Scientist: The target is a DNA-binding response regulator from Alphaproteobacteria: MTKANVADAAQPVIRVAVIEDDPAALERISAALEAAPDICVVGTAPNVATGKVLIDCCDFDVLLCDLGLPDGSGMPLIRHAARKAAAIDIMVITIFADQDKVLGSIKAGARGYLLKDERFDSCAESIREVRRGGSPISPVIARQLLKEFQPSEQDADKKGLELLSKRELEVLKLLARGFSFIEIGDILKIGRSTVATYVKNIYQKLEVNSRSEAVFEATSMGVINMPR

The starting binder is a nanobody, numbered sequentially along its chain: ELQLVESGGGLVQAGGSLTVSCAASGFTLSPYVMGWSRQAPGKERELVAGIFSNGKTLYADTVKGRFTISRDNAKNTLYLQMNSLKPEDTAMYYCARSLFLDKGSVSSLYWGQGTQVTVSG

Predicted structure:
């Protein structure tokens, strides 16, 4: 018994339900949480089918849910818990390197993410943080999420193109068709110097230095269909 | 200190009835999934019955209709009423906390010491 148990003699404050198929992992999670006087594990389940029964039949504050279970994905359990009560906080236990499943769990209602391979030393503090409105994320998982927000080479190209004004896009399309600055000016009813200014801005926004580079980039992005 | 203490076991004739109980101390049992398991000599521990915090119950097929799990939150005590007892029910009966019991395989961080039930035939 810890000194904190003397102060909280009646009941633990945070009730946790755990869905984990690996008995060794479940034992380690439970031991880490039961060492915290403000946390209790009220029930556990090893699979999706029994996890649904646990969610339906227990009162709890936090769900710890593994995504990889013997009878399927844990994602339906996350959605089920989120629909049961808005006050339930959902934390995912996951293996490293599956960004799509982490993003899907966010859409389903998960707000915290722990690596399955950890010793679970931070599990109790993560539960406290999510109850306080935080979103605890293991640093490795956080790095994977940040990669999702990095532009891919193709996404960066699309973003650069989306930054072009309507006039700049018109000028770029005419450049790709081989028109001179004077001809572009005649078509758009603007002066040659105004065309040159648009071309300069296009080159800056696309990070290119020449007409041929700009045309190559526009063709690669699918902005133009240049028949050959 | 967290404790689960089973009592009420003993010797009973086949066809008889017996109630075993589990007194919990150091915690309130009402928010927990509570259950009974049993282990006969030379056999693996198996699920007998469970009760959820909302009062829903589950039973192993071998005891369904004969055994009833219940709890008294005011006394902080879990019960197993066993009727129509058979020699095959002879086992050490254990109270368990916090783990969901699946397919006769049982894992729990918190077991009592057990109470022996012996059904003579």
């Amino acid at each position: 018994m810890t000194k904190a148990n003397v102060a909280d003699a009646a009941q633990p404050v945070i009730r946790v339900a755990v869905i984990e198929d690996d008995p060794a992992a479940l034992e380690r999670i439970s031991a880490a949480l039961e060492a915290a006087p403000d946390i209790c594990v009220v029930g556990t389940a090893p699979n999706v089918a029994t996890g649904k029964v646990l969610i339906d039949c227990c009162d709890f504050d936090v769900l710890l849910c593994d995504l990889g279970l013997p009878d399927g994905s844990g994602m339906p359990l996350i959605r089920h818990a989120a629909r049961k009560a808005a006050a339930i906080d959902i934390m995912v236990i996951t293996i490293f390197a599956d960004q799509d499943k982490v993003l899907g769990s966010i859409k389903a209602g998960a707000r915290g993410y722990l690596l399955k391979d950890e010793r679970f030393d931070s599990c109790a503090e993560s539960i406290r943080e999510v109850r306080r409105g935080g979103s605890p994320i293991s640093p490795v998982i956080a790095r994977q999420l940040l990669k999702e927000f990095q532009p891919s080479e193709q996404d960066a190209d699309k973003k650069g193109l989306e930054l072009l004004s309507k006039r700049e896009l018109e000028v770029l399309k005419l450049l790709a068709r081989g028109f001179s600055f004077i001809e572009i000016g005649d078509i758009l009813k603007i002066g040659r110097s105004t065309v040159a200014t648009y071309v300069k801005n296009i080159y800056q926004k696309l990070e290119v230095n020449s007409r041929s580079e700009a045309v190559f980039e526009a063709t690669s992005m699918g902005v133009i269909n240049m028949p050959r | 200190e967290l404790q689960l203490v089973e009592s009420g076991g003993g010797l009973v004739q086949a066809g008889g009835s017996l109630t075993v109980s589990c007194a919990a101390s150091g915690f309130t049992l009402s928010p927990y999934v509570m259950g009974w398991s049993r282990q006969a000599p030379g056999k693996e521990r198996e699920l007998v019955a469970g009760i959820f915090s909302n009062g829903k119950t589950l039973y192993a097929d071998t005891v369904k209709g004969r055994f009833t799990i219940s709890r008294d939150n005011a006394k902080n005590t879990l019960y197993l009423q066993m009727n129509s007892l058979k020699p095959e029910d002879t086992a050490m009966y254990y109270c368990a906390r916090s783990l969901f019991l699946d397919k006769g395989s049982v894992s729990s961080l918190y077991w009592g010491q057990g109470t022996q039930v012996t059904v003579s035939g």

Colleague: All structures and binding changes here are computed predictions, not laboratory observations.

Scientist: The first trial changes binder phenylalanine 52 to asparagine and arginine 97 to histidine. Is that a downgrade from the start?

Colleague: Yes, a large predicted downgrade. Phe52 in CDR2 rests against target Val53, Leu54 and Cys57, while Arg97 in CDR3 forms a salt bridge with target Glu34. The variant has no reliable pose. Losing either the hydrophobic packing or the charge pair could be responsible.

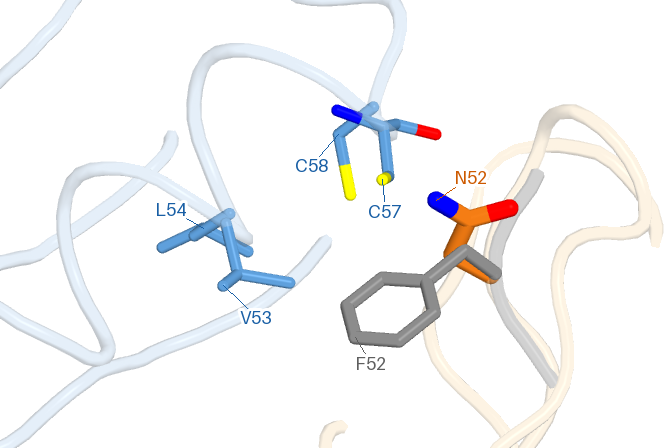
Binder phenylalanine 52 to asparagine is overlaid on the earlier pose, with the old side chain gray, the new one orange, and target Val53, Leu54 and Cys57 blue. Dashes in these pictures mark polar contacts in a single prediction; the text counts only contacts that most of the models share.

Scientist: If the binder takes tyrosine 32 to threonine and phenylalanine 52 to methionine, is the complex more or less stable?

Colleague: Much less stable, by prediction. Tyr32 in CDR1 normally covers target Cys40, Val41 and Val42. With both aromatic rings gone, no dependable binding arrangement emerges. Their broad surfaces may matter, though the two effects cannot be separated.

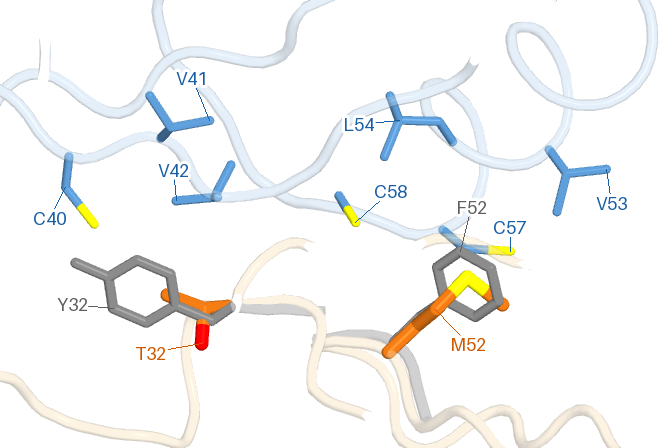
Binder tyrosine 32 to threonine and phenylalanine 52 to methionine appear with target Cys40, Val42, Val53 and Cys57.

Scientist: Should changing binder phenylalanine 100 to arginine make it bind worse?

Colleague: No, it is predicted to bind better, and becomes the current lead. In CDR3, Phe100 lies against target Thr44, Ala45 and Pro46, with a backbone hydrogen bond to Thr44. Arginine keeps the Pro46 contact and hydrogen-bonds to the backbone of target Asp21. Binder Leu99 also gains a backbone bond with Thr44, and binder Leu109 meets target Val41. Arginine's long stem and polar tip plausibly let it pack against one loop while reaching another.

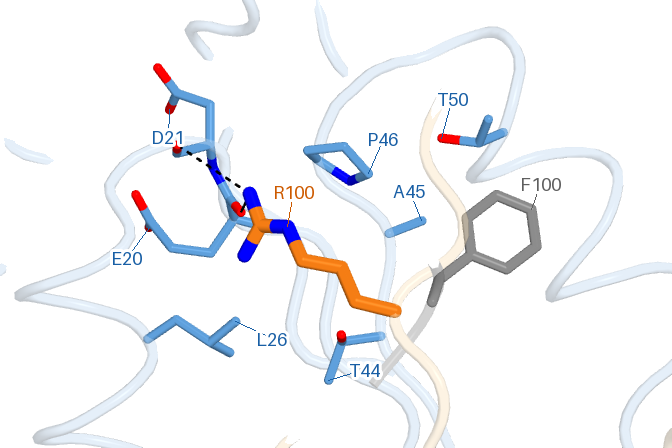
Binder phenylalanine 100 to arginine appears with target Asp21, Thr44 and Pro46.

Scientist: Is binder proline 31 to isoleucine, together with serine 53 to threonine, a downgrade from that lead?

Colleague: No, a predicted upgrade, and both replacements join Arg100 in the current lead. Ile31 touches target Arg15, as proline does. Thr53 retains the hydrogen bond to the backbone of target Asp59 and adds packing against Cys58, probably through its extra methyl group. Binder Val33 also packs against target Val42, and binder Asn54 recovers its backbone bond with target Cys57. Neither replacement can take sole credit.

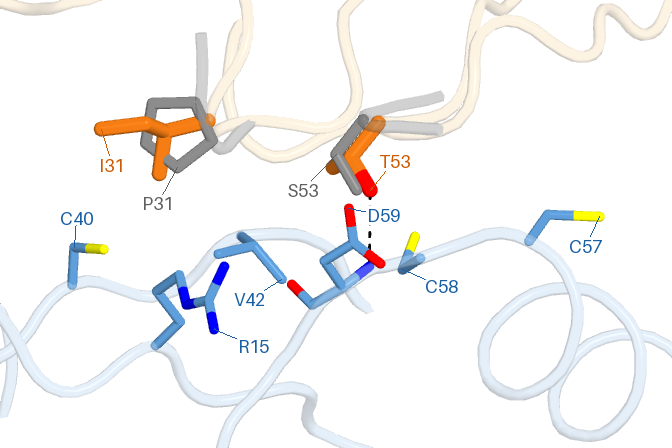
Binder proline 31 to isoleucine and serine 53 to threonine appear with target Arg15, Cys58 and Asp59.

Scientist: Would binder leucine 99 to arginine make the complex more or less stable?

Colleague: Far less stable in the prediction. Leu99 pairs its backbone with that of target Thr44, and the variant finds no convincing pose. Arginine could make the same bond, so that contact does not explain the loss; its length or charge may be hard to accommodate.

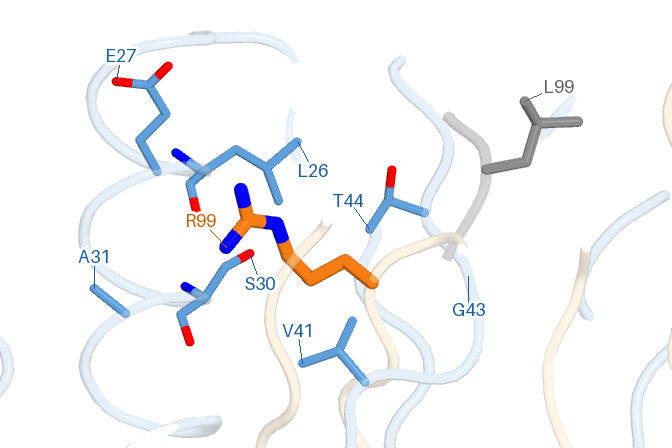
Binder leucine 99 to arginine is overlaid on the earlier pose near target Leu26, Ser30 and Thr44.

Scientist: Should we expect worse binding from binder asparagine 54 to proline?

Colleague: Yes, predicted binding is much worse. Proline touches target Cys57 and Cys58, but the backbone hydrogen bond with Cys57 disappears. Binder Ile31 and Thr53 also lose their packing against target Arg15 and Cys58. Proline restricts the backbone and has no amide hydrogen, either of which could disrupt this part of CDR2.

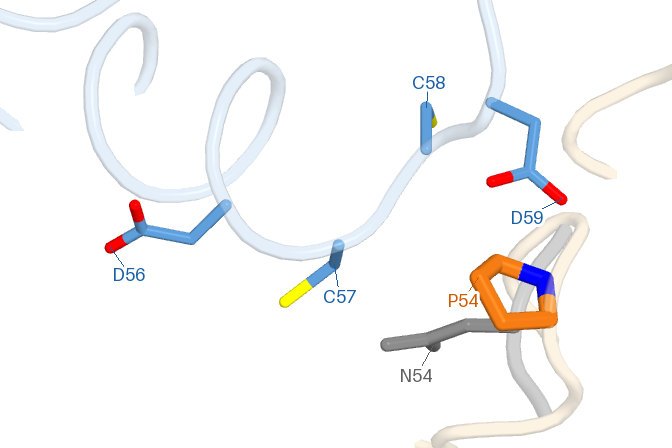
Binder asparagine 54 to proline appears with target Cys57, Cys58 and Asp59.

Scientist: Does binder valine 33 to threonine count as a downgrade?

Colleague: Yes, it is a predicted downgrade. Val33 sits against target Val42 and Gly43. Threonine preserves the backbone bond with Val42 and adds another hydrogen bond there, but loses the packing. Binder Ile31 and Tyr32 also lose contact with target Arg15 and Val42, respectively. Nonpolar fit seems worth more here than the extra bond.

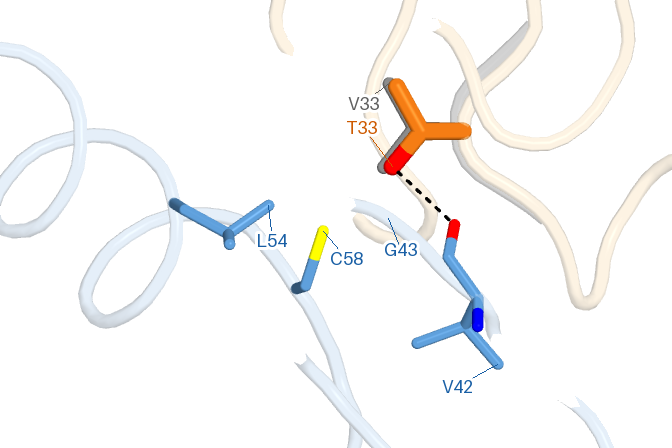
Binder valine 33 to threonine appears with target Val42 and Gly43.

Scientist: With binder leucine 101 to lysine, does the complex gain or lose stability?

Colleague: It is predicted to lose a great deal. Leu101 shares a backbone hydrogen bond with target Thr44 and nestles against the target's helical Thr50 and Leu54. The variant cannot be placed reliably, perhaps because this partly hydrophobic surface offers little to compensate for burying a charge.

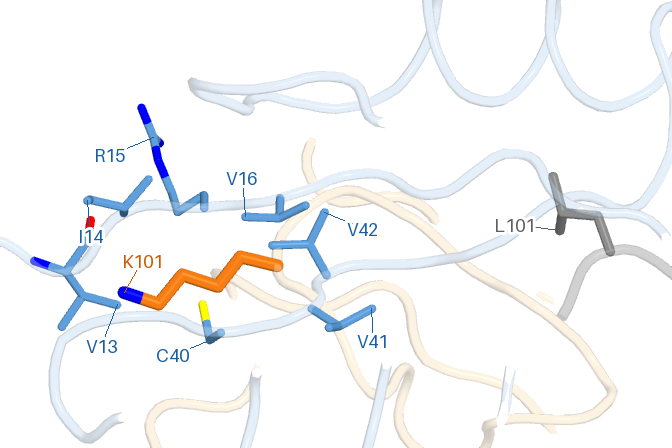
Binder leucine 101 to lysine is overlaid on the earlier pose with target Arg15, Cys40 and Val42.

Scientist: Would the binder with arginine 97 to threonine bind worse than the current lead?

Colleague: Yes, far worse by prediction, with no settled pose. Threonine is short and neutral, so it cannot reproduce the salt bridge to target Glu34. This single replacement suggests the pair is important, consistent with the earlier trial containing histidine here.

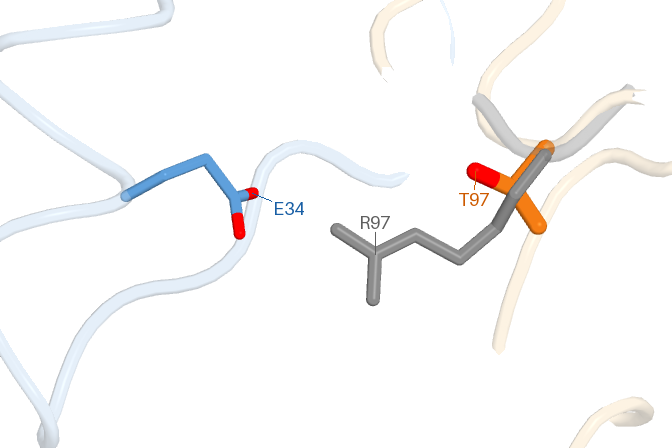
Binder arginine 97 to threonine is overlaid on the earlier pose beside target Glu34.

Scientist: Should binder asparagine 54 to histidine plus arginine 100 to leucine be considered a downgrade?

Colleague: Yes, a large one as modelled. His54 touches target Cys57, Cys58 and Asp59 and hydrogen-bonds to Asp59, but loses the backbone bond with Cys57. Leu100 lies along target Thr44, Ala45 and Pro46, giving up Asp21 and Leu26. The binder shifts, its Leu99 and Leu101 both lose their backbone bonds with target Thr44, and its Ile31 leaves target Arg15. The new contacts apparently cannot make up for those lost.

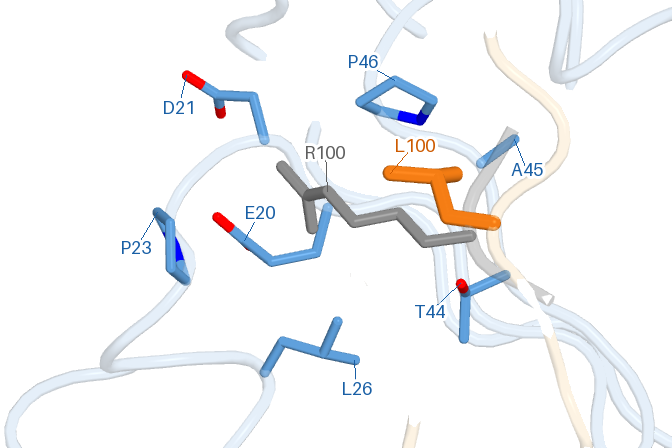
Binder arginine 100 to leucine appears with target Asp21, Thr44, Ala45 and Pro46.

Scientist: If binder leucine 101 to threonine and valine 106 to proline go in together, is the complex more or less stable?

Colleague: Much less stable, the prediction says, and its geometry is uncertain. Threonine may be too short and polar to replace leucine against target Thr50 and Leu54. Binder Val106 has no consistent target contact, but proline could reshape CDR3, so this trial alone cannot assign the loss.

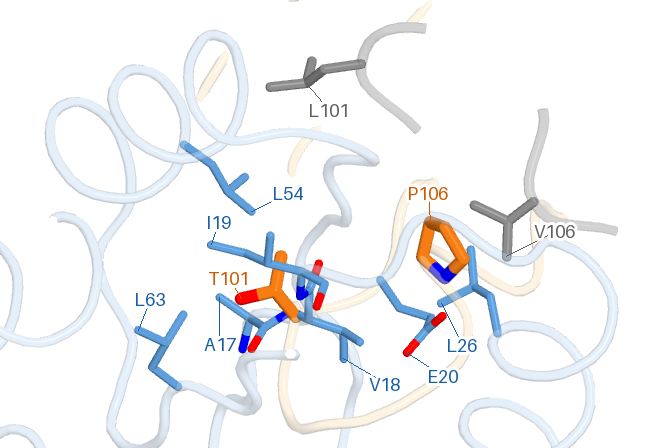
Binder leucine 101 to threonine and valine 106 to proline are overlaid on the earlier pose with target Glu20, Leu26 and Leu54.

Scientist: Should binder leucine 101 to threonine with lysine 103 to proline bind worse than the current lead?

Colleague: Yes, it is expected to bind far worse, again without a trustworthy pose. Binder Lys103 makes no lasting contact with the target. Losing the leucine's packing is a plausible cause, although proline may also distort the loop.

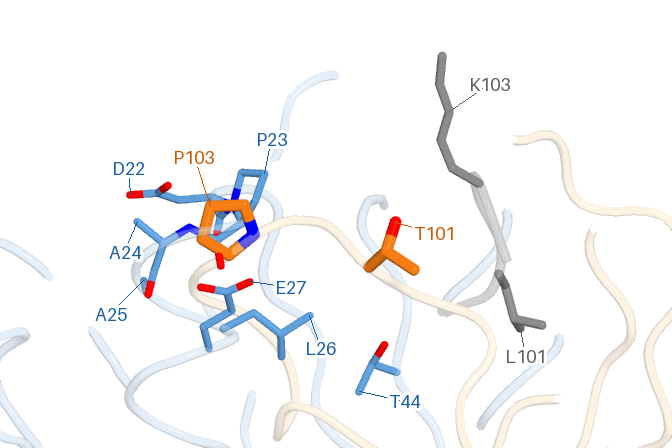
Binder leucine 101 to threonine and lysine 103 to proline are overlaid on the earlier pose with target Pro23, Leu26 and Thr44.

Scientist: Is binder isoleucine 31 to methionine with arginine 100 to lysine a downgrade?

Colleague: Yes, a computed downgrade. Met31 still touches target Arg15, and Lys100 keeps the packing against target Leu26 and Pro46, but the bond to the backbone of target Asp21 is gone. Positive charge alone may not substitute for arginine's hydrogen-bonding group, though methionine could contribute too.

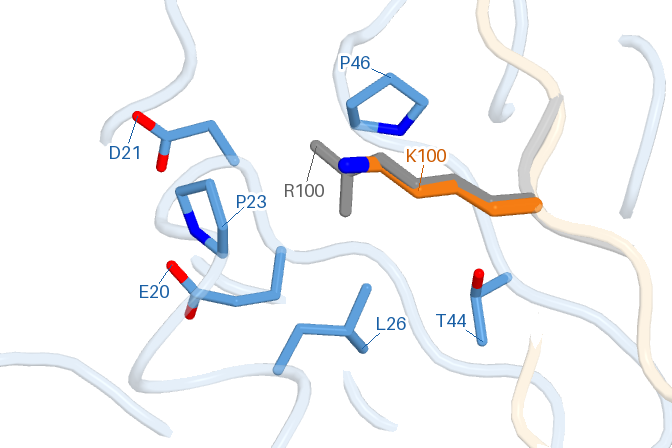
Binder arginine 100 to lysine appears with target Asp21, Leu26 and Pro46.

Scientist: Does binder valine 106 to proline on its own make the complex more or less stable?

Colleague: About equally stable by prediction, so the current lead keeps valine. Neither residue engages the target consistently. This points to leucine 101 to threonine as the likely cause of the loss when those two replacements are combined.

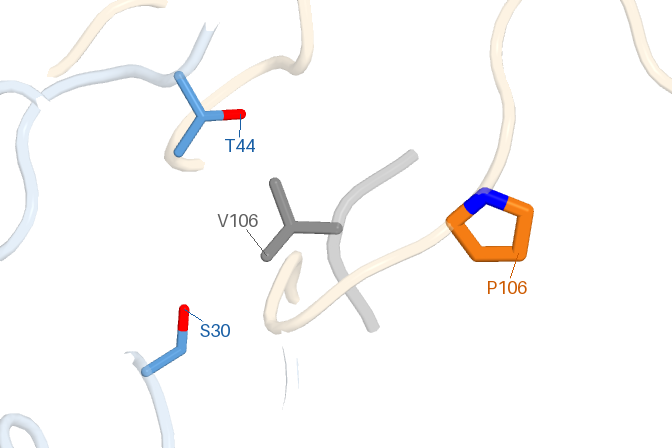
Binder valine 106 to proline appears with target Ser30 and Thr44.

Scientist: Would binder serine 98 to leucine and leucine 101 to glutamate weaken binding?

Colleague: Yes, predicted binding falls sharply, and no clear pose emerges. Ser98 hydrogen-bonds to the backbone of target Val41, and leucine brings bulk without a hydroxyl. Glutamate puts a charge where Leu101 meets target Thr50 and Leu54. Either could hurt.

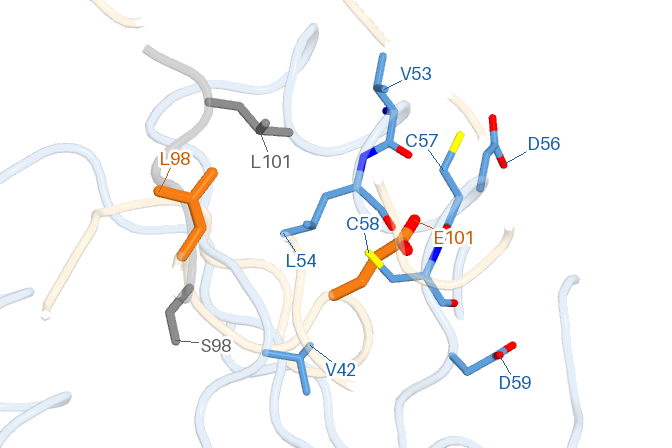
Binder serine 98 to leucine and leucine 101 to glutamate are overlaid on the earlier pose with target Val42, Leu54 and Cys57.

Scientist: Would you call binder aspartate 102 to leucine a downgrade?

Colleague: Yes, it is predicted to be one. Both residues rest against target Pro46, so the contacts do not explain the difference. Aspartate may simply suit the loop's shape or its exposure to water better.

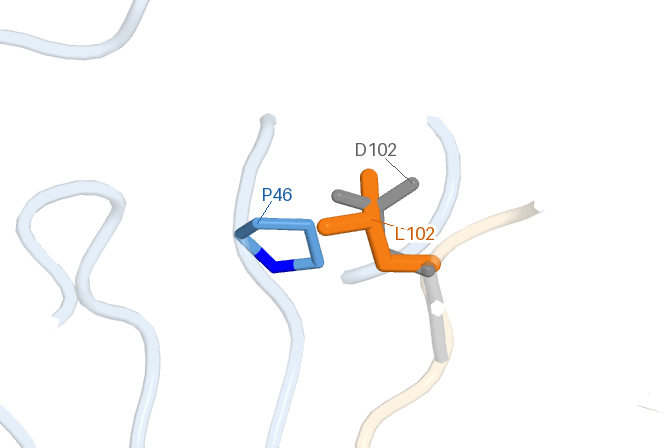
Binder aspartate 102 to leucine appears with target Pro46.

Scientist: With binder asparagine 54 to isoleucine and arginine 100 to leucine, would the complex be more or less stable?

Colleague: Far less stable as computed, with no reliable placement. Leucine cannot supply arginine's side-chain hydrogen bond to target Asp21, and branched isoleucine may disfavor the backbone shape that lets Asn54 bond with target Cys57. Their separate effects are unknown.

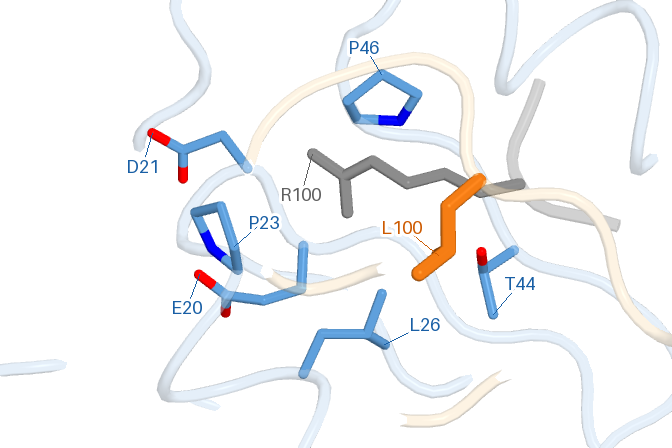
Binder arginine 100 to leucine is overlaid on the earlier pose with target Asp21, Leu26 and Pro46.

Scientist: Which design comes out best overall?

Colleague: The binder carrying proline 31 to isoleucine, serine 53 to threonine and phenylalanine 100 to arginine. It is predicted to bind far better than the start, and its interface is modelled with confidence.

Its sequence is: ELQLVESGGGLVQAGGSLTVSCAASGFTLSIYVMGWSRQAPGKERELVAGIFTNGKTLYADTVKGRFTISRDNAKNTLYLQMNSLKPEDTAMYYCARSLRLDKGSVSSLYWGQGTQVTVSG

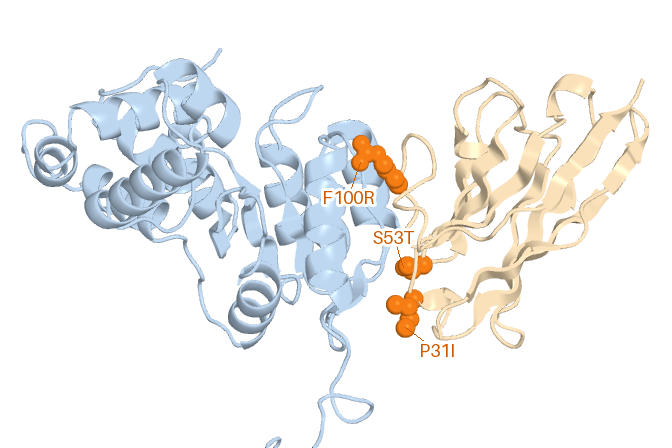
The whole final complex shows the target in pale blue, the binder in pale orange, and side chains that differ from the start as orange spheres.

Scientist: What does this target want from a binder?

Colleague: The predictions favor hydrogen bonds to its backbone, supported by close packing. Binder Val33 pairs with target Val42, binder Asn54 with target Cys57, binder Ser98 with target Val41, and binder Leu99 and Leu101 with target Thr44. Around these, they favor a small nonpolar side chain at binder position 33, leucine at 99 and 101, and aspartate over leucine at 102. Aromatic rings at 32 and 52, and isoleucine at 31 with threonine at 53, are supported only by paired replacements. Arginine is favored at binder 97 for the salt bridge to target Glu34, and at 100 for reaching the backbone of target Asp21.

The predictions argue against proline at binder position 54, arginine at 99, and charged or small polar residues at 101. Above all, they disfavor gaining a new contact at the expense of the existing backbone bonds and the packing around them.